Our target is a transporter from Nitrosomonadales, or possibly one domain of it.

Here is its sequence: MGDIKKTASLPSLEGITLEVIVTRLSESMGWEAMAAVVPVRCFTHDPSIKSSLKFLRRTPWARKKVEQLYLQQAQGSVESDFSYRDRH

And here is the 90-residue minibinder we start from: EEEEEEEEESEEDLIDKIQALAGEAMETADKLSPKEMRKMARRIVKKFSKKKDKKTVRKIRRELYKAAKKGDKDEFKKVLYKIMDELNKN

The site combines helical residues of the target, including Arg41, Phe55, Arg58, Trp61 and Lys65, with loop residues such as Pro39, Val40 and His45. The binder faces it with its first and fourth helices, and every mutation is made in the binder. All the structures and binding outcomes you will hear about are a computer model's predictions, not measurements.

We begin with phenylalanine in place of Gln19 and tyrosine in place of Asn88, and the design is predicted to bind far worse. Gln19, on the first helix, lies against the target's Val40 and hydrogen-bonds to its Arg41 backbone. Asn88, on the fourth, bonds to the target's Thr44 and the backbone of Pro39 and Arg41. The variant has no reliable pose, perhaps because bulky rings cannot reproduce the bonds these amides make.

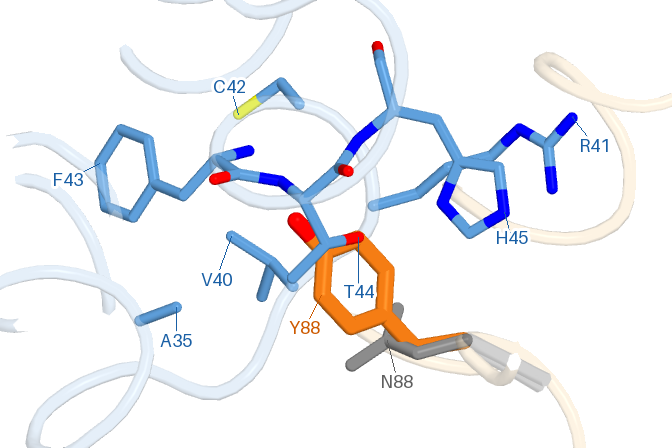
Tyrosine in place of Asn88, overlaid on the earlier pose near the target's Arg41, Thr44 and His45, with the old side chain gray, the new one orange and target residues blue. These views use one predicted model apiece and draw its polar contacts as dashes; the description keeps to bonds found in a majority of the models.

Round two puts serine in place of Asp16 and valine in place of Ala20, and predicted affinity decreases sharply. On the first helix, Asp16 rests against the target's Phe55, while Ala20's backbone hydrogen-bonds to the target's Trp61. The model cannot place the variant with confidence. Serine may be too short, or branched valine may crowd that close backbone approach.

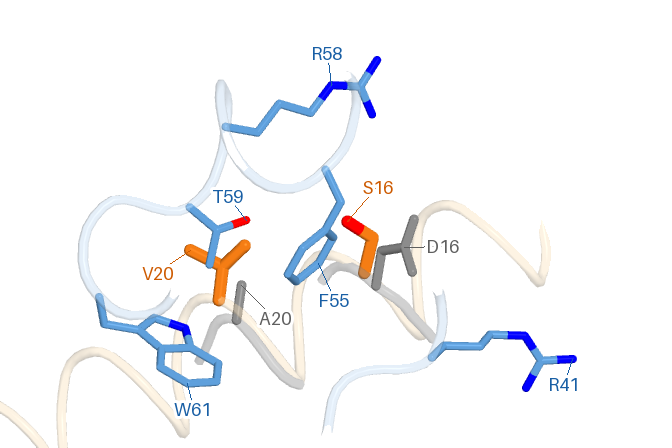
Serine in place of Asp16 and valine in place of Ala20, with the target's Arg41, Phe55 and Trp61.

Next come phenylalanine in place of Lys78 and tryptophan in place of Met84, together predicted to be strongly deleterious. Both sit on the fourth helix. Lys78 has no lasting contact, but Met84 nestles against the target's Pro39 and Trp61. No dependable complex emerges, and a rigid indole may not fit where flexible methionine does.

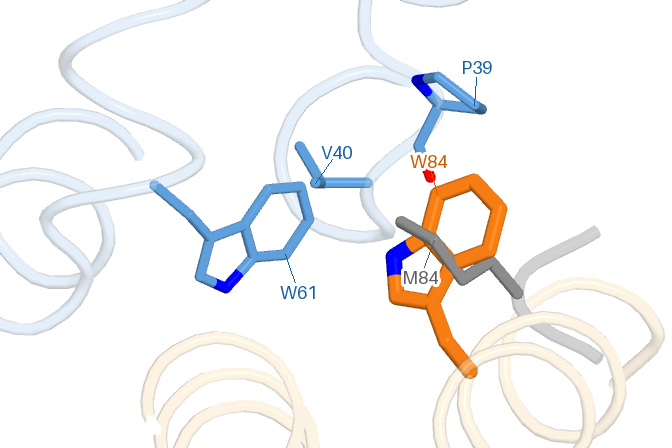
Tryptophan in place of Met84, with the target's Pro39, Val40 and Trp61.

With isoleucine in place of Glu24 and tryptophan in place of Asp74, the design is predicted to bind much worse. Glu24, on the first helix, only grazes the target's Trp61, and Asp74, on the fourth, has no regular partner. Two acids become hydrophobic and the pose turns uncertain, but such sparse contacts cannot tell us why.

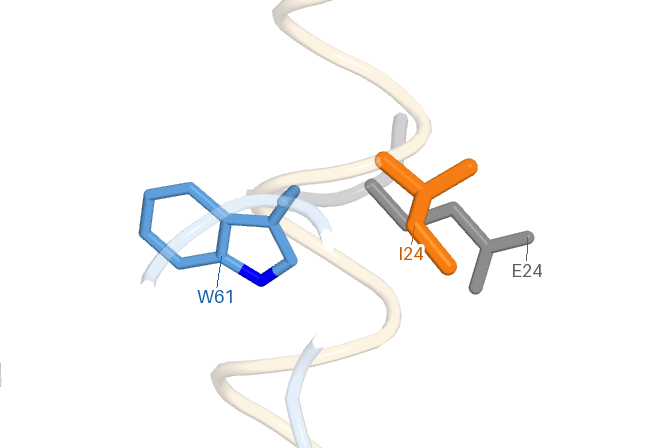
Isoleucine in place of Glu24, beside the target's Trp61.

Round five brings glutamine in place of Glu24 and isoleucine in place of Leu87, and predicted affinity falls steeply. Leu87, on the fourth helix, just brushes the target's Arg41. Both changes look conservative, yet no trustworthy pose remains. Losing the charge at 24 could matter, as could isoleucine's lower helix propensity.

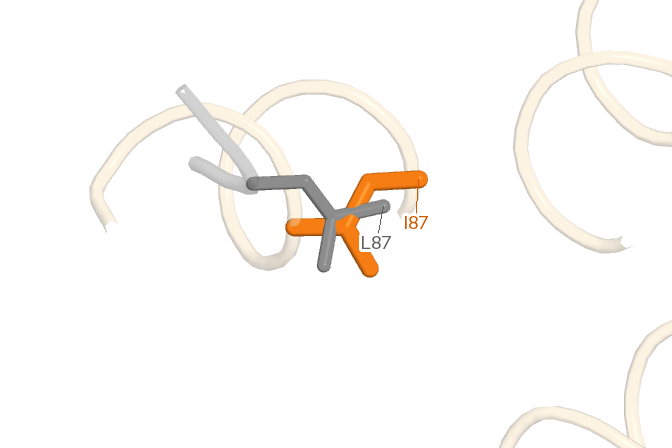
Isoleucine in place of Leu87, with no target residue close enough to draw.

Now take isoleucine in place of Ala20 and leucine in place of Asn88, a pair predicted to be highly deleterious. Here we have a pose to inspect. Ile20 leans on the target's Arg58 and Thr59, and the backbone bond to its Trp61 passes to the binder's Gln19. Leu88 touches the target's Pro39, Val40 and Arg41 but makes none of asparagine's hydrogen bonds, and the binder's Met84 loses hold of that proline. Added hydrophobic contact apparently cannot make up for the disturbed arrangement.

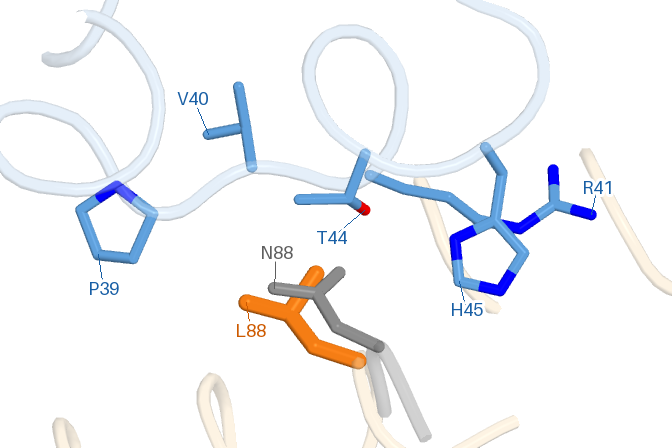
Leucine in place of Asn88, with the target's Pro39, Val40, Arg41, Thr44 and His45.

Asparagine in place of Glu24, with glutamine in place of Lys77, is predicted to bind worse. Asn24 skims the target's Trp61 as glutamate did, and position 77, on the fourth helix, has no stable contact either way. Every replacement of Glu24 has removed its charge and fared badly, which hints that the acid matters, though it has never changed alone.

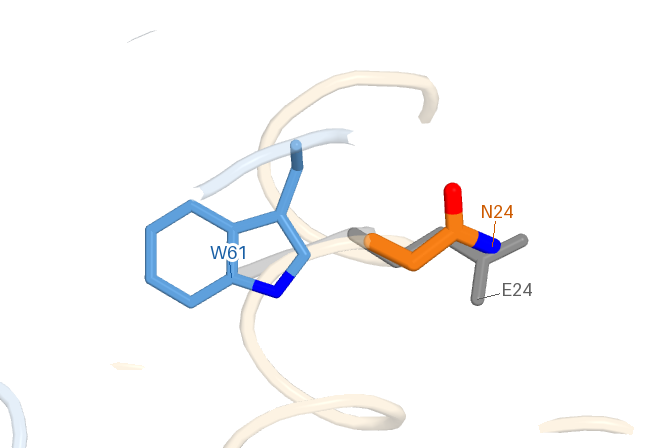
Asparagine in place of Glu24, beside the target's Trp61.

In round eight, glutamate in place of Asp74 and arginine in place of Lys77 are predicted to be roughly neutral. Neither position holds on to the target before or after, and both keep their charge, which may be why the swaps are tolerated. We do not keep them.

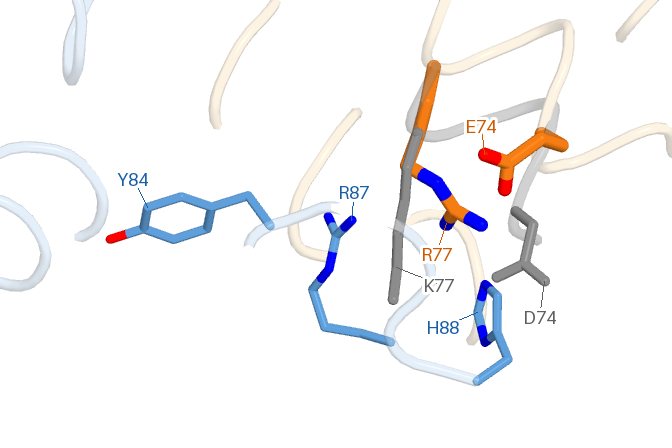
Glutamate in place of Asp74 and arginine in place of Lys77, with the target's Tyr84, Arg87 and His88.

Then we have alanine in place of Met26 and lysine in place of Leu87, and predicted affinity is essentially unchanged. Position 26, on the first helix, has no consistent partner in either form. Lys87 gives up leucine's faint contact with the target's Arg41, while the binder's Asp16 gains a salt bridge to that arginine. Leucine seems dispensable here, but the starting sequence remains the best design so far.

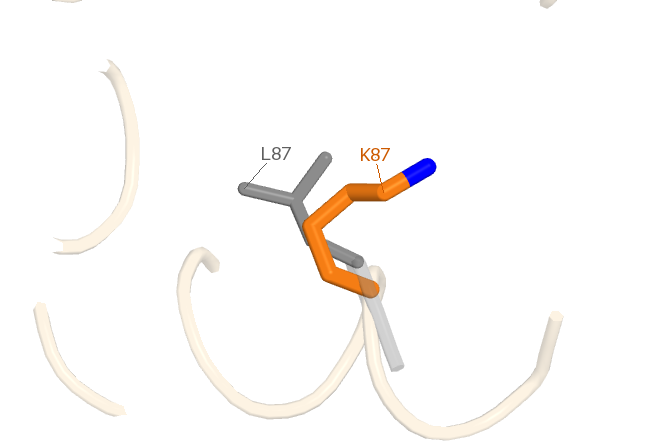
Lysine in place of Leu87, with no target residue near enough to show.

Leucine in place of Ala20, together with methionine in place of Lys78, is predicted to bind far worse. No convincing pose is found. Lys78 has no firm contact to lose, so suspicion falls on enlarging Ala20, whose backbone must come close to the target's Trp61 to bond with it.

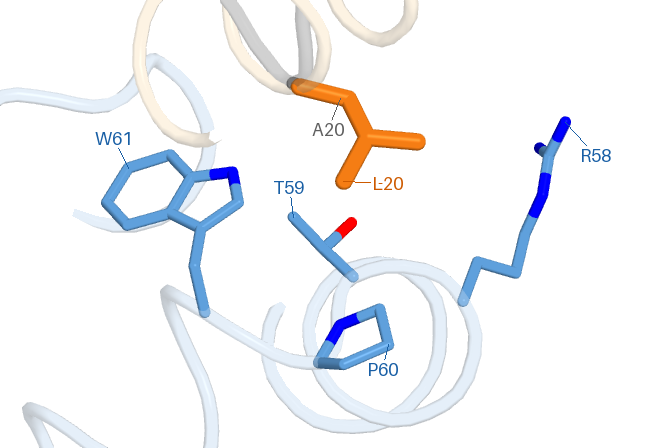
Leucine in place of Ala20, laid onto the earlier pose near the target's Arg58, Thr59, Pro60 and Trp61.

Round eleven has glutamate in place of Asp13 and valine in place of Met84, and predicted affinity drops a long way. Asp13, on the first helix, hardly reaches the target's Arg58, and the variant's placement is unreliable. Valine may be too short to span the target's Pro39 and Trp61. Recall the tryptophan variant: methionine's length and flexibility may both count.

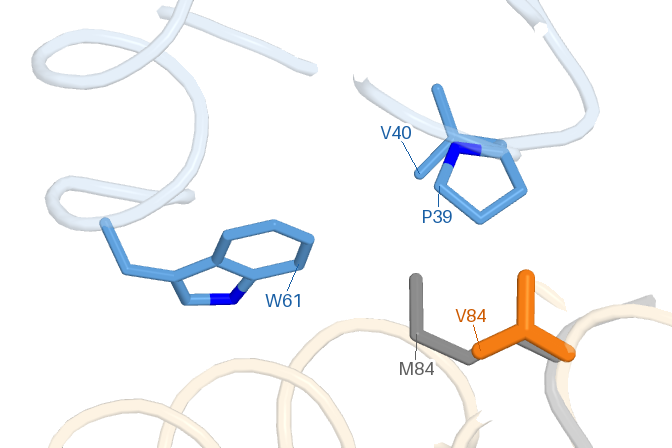
Valine in place of Met84, laid onto the earlier pose near the target's Pro39, Val40 and Trp61.

Arginine in place of both Gln19 and Asn88 is predicted to be severely deleterious, and the model settles on no clear complex. Arginine can donate hydrogen bonds, but it is much longer than these amides and would bring positive charge toward the target's Arg41. As with the aromatics, a poor fit to that stretch of target backbone seems likely.

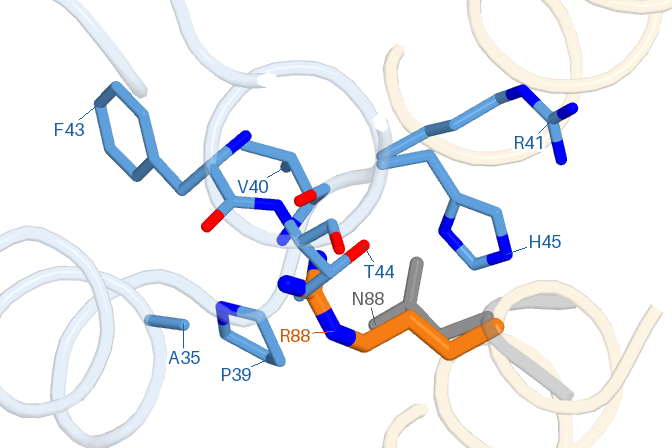
Arginine in place of Asn88, laid onto the earlier pose near the target's Pro39, Arg41, Thr44 and His45.

With glycine in place of Glu12 and phenylalanine in place of Tyr81, the design is predicted to bind better. Position 12, on the first helix, stays in glancing contact with the target's Arg41. Phe81, on the fourth, packs against the target's Pro39 as tyrosine did, so the hydroxyl appears unnecessary. The binder's Gln19 gains a hydrogen bond to that proline's backbone, while Asn88 loses its backbone bond to the target's His45. We cannot divide the credit, and both mutations carry forward into the best design so far.

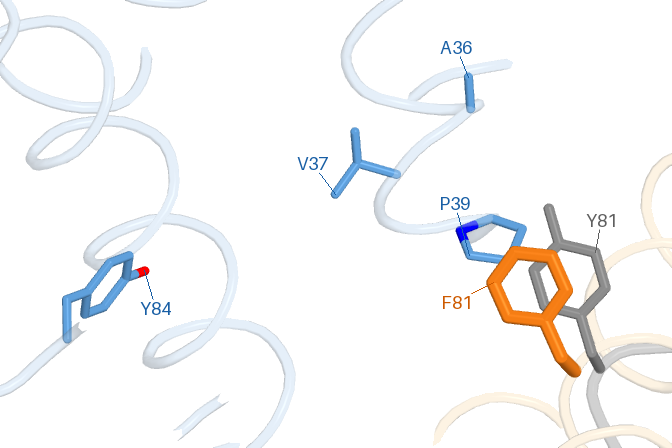
Phenylalanine in place of Tyr81, with the target's Ala36, Val37, Pro39 and Tyr84.

On that background, methionine in place of Ile15 and leucine in place of Ala20 lower predicted affinity greatly. Ile15, on the first helix, lies along the target's Arg41, and Ala20 now touches its Phe55 as well as bonding to its Trp61. The variant yields no credible pose. Every larger residue at 20 has accompanied a heavy loss, whatever the partner mutation, which suggests little spare room.

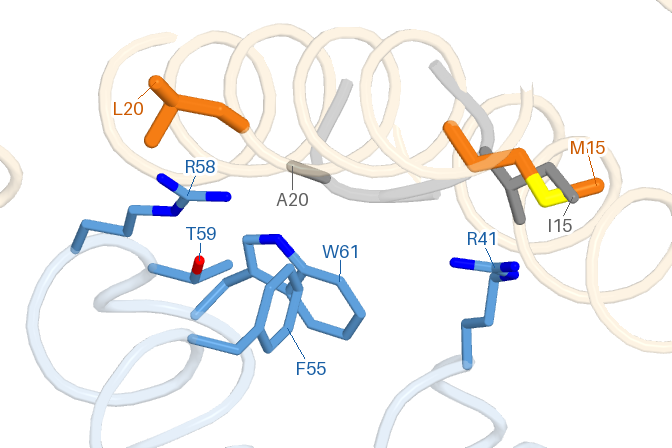
Methionine in place of Ile15 and leucine in place of Ala20, with the target's Arg41, Phe55 and Trp61.

Round fifteen introduces arginine in place of Met26 and glutamate in place of Lys31, and the pair is predicted to be beneficial. Position 31, on the first helix, has no steady partner either way, while Arg26 comes near the target's Lys65, a pairing that should repel. The contacts do not explain this gain. Both mutations join the best design so far.

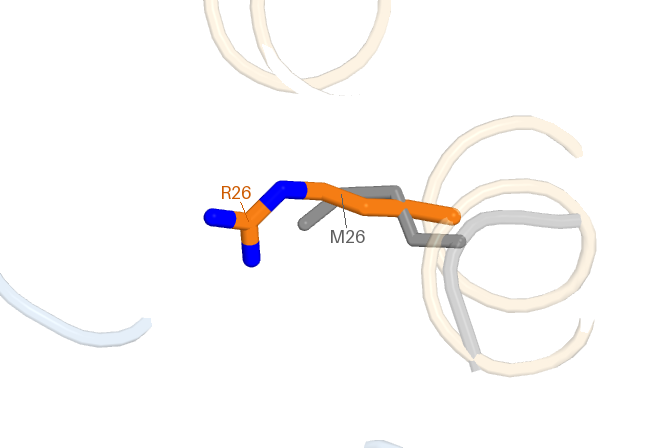
Arginine in place of Met26, with no target residue within drawing range.

With leucine in place of Glu9 and glutamate in place of Asp16, predicted affinity increases. Position 9, in a loop, stays clear of the interface. Asp16 had a salt bridge with the target's Arg41 and rested on its Phe55. Glu16 trades the bridge for packing against both residues and a hydrogen bond to the target's Cys42 backbone, plausibly reached through its extra methylene. We keep both mutations.

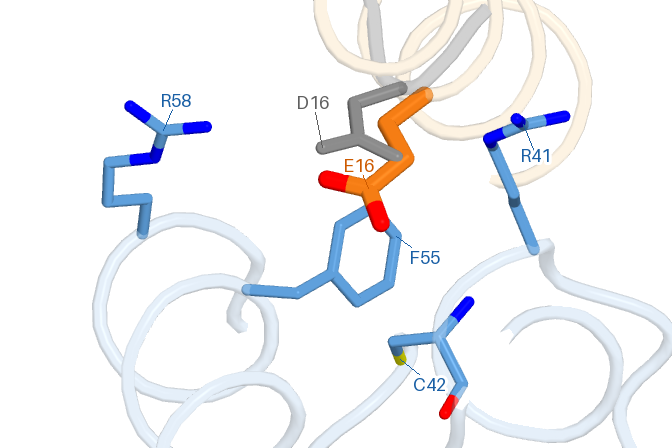
Glutamate in place of Asp16, with the target's Arg41, Cys42, Phe55 and Arg58.

Aspartate in place of Glu16, along with arginine in place of the binder's Lys39, is predicted to bind worse. The salt bridge to the target's Arg41 returns, but the packing on it and the bond to its Cys42 disappear. The binder's Arg26 also no longer sits near the target's Lys65. Position 39, on the second helix, has no lasting contact in either form, so this reversal supports glutamate at 16 without strictly isolating it. Neither mutation is kept.

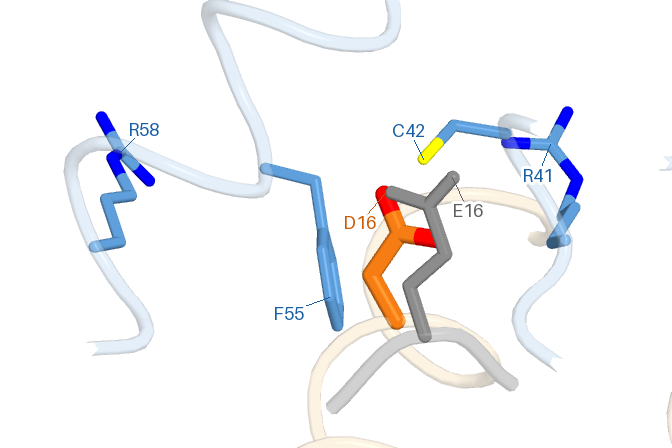
Aspartate in place of Glu16, with the target's Arg41, Cys42, Phe55 and Arg58.

The overall best is therefore the design from round sixteen, carrying Leu9, Gly12, Glu16, Arg26, Glu31 and Phe81. It is predicted to bind far better than the start, with a confidently modelled interface.

Its sequence is: EEEEEEEELSEGDLIEKIQALAGEARETADELSPKEMRKMARRIVKKFSKKKDKKTVRKIRRELYKAAKKGDKDEFKKVLFKIMDELNKN

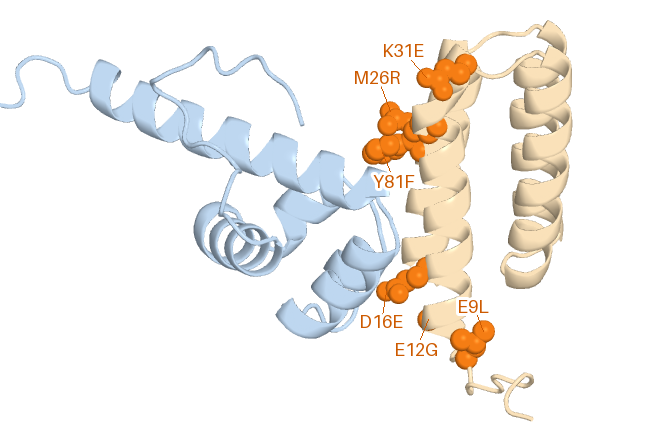
The whole final complex, with the target pale blue, the binder pale orange and side chains that differ from the start as orange spheres.

So what does this target want? On the binder's first helix, the predictions favor Ile15 against the target's Arg41, a glutamate at 16 long enough to reach its Cys42 backbone, and Gln19 bonding to the backbone of its Pro39 and Arg41. They favor a small alanine at 20, beside the target's Phe55 and Trp61. The binder's Glu27, never mutated, packs on that tryptophan and forms a salt bridge with the target's Lys65.

On the fourth helix, they favor an aromatic ring at 81 against the target's Pro39, a flexible methionine at 84 spanning its Pro39 and Trp61, and a compact asparagine at 88 bonding to its Arg41 backbone and Thr44.

Because the mutations came in pairs, these preferences are inferences. Still, the predictions argue against enlarging Ala20, replacing Met84 with something bulky or short, trading the amides at 19 and 88 for aromatic or long basic side chains, and, more tentatively, removing the acid at 24.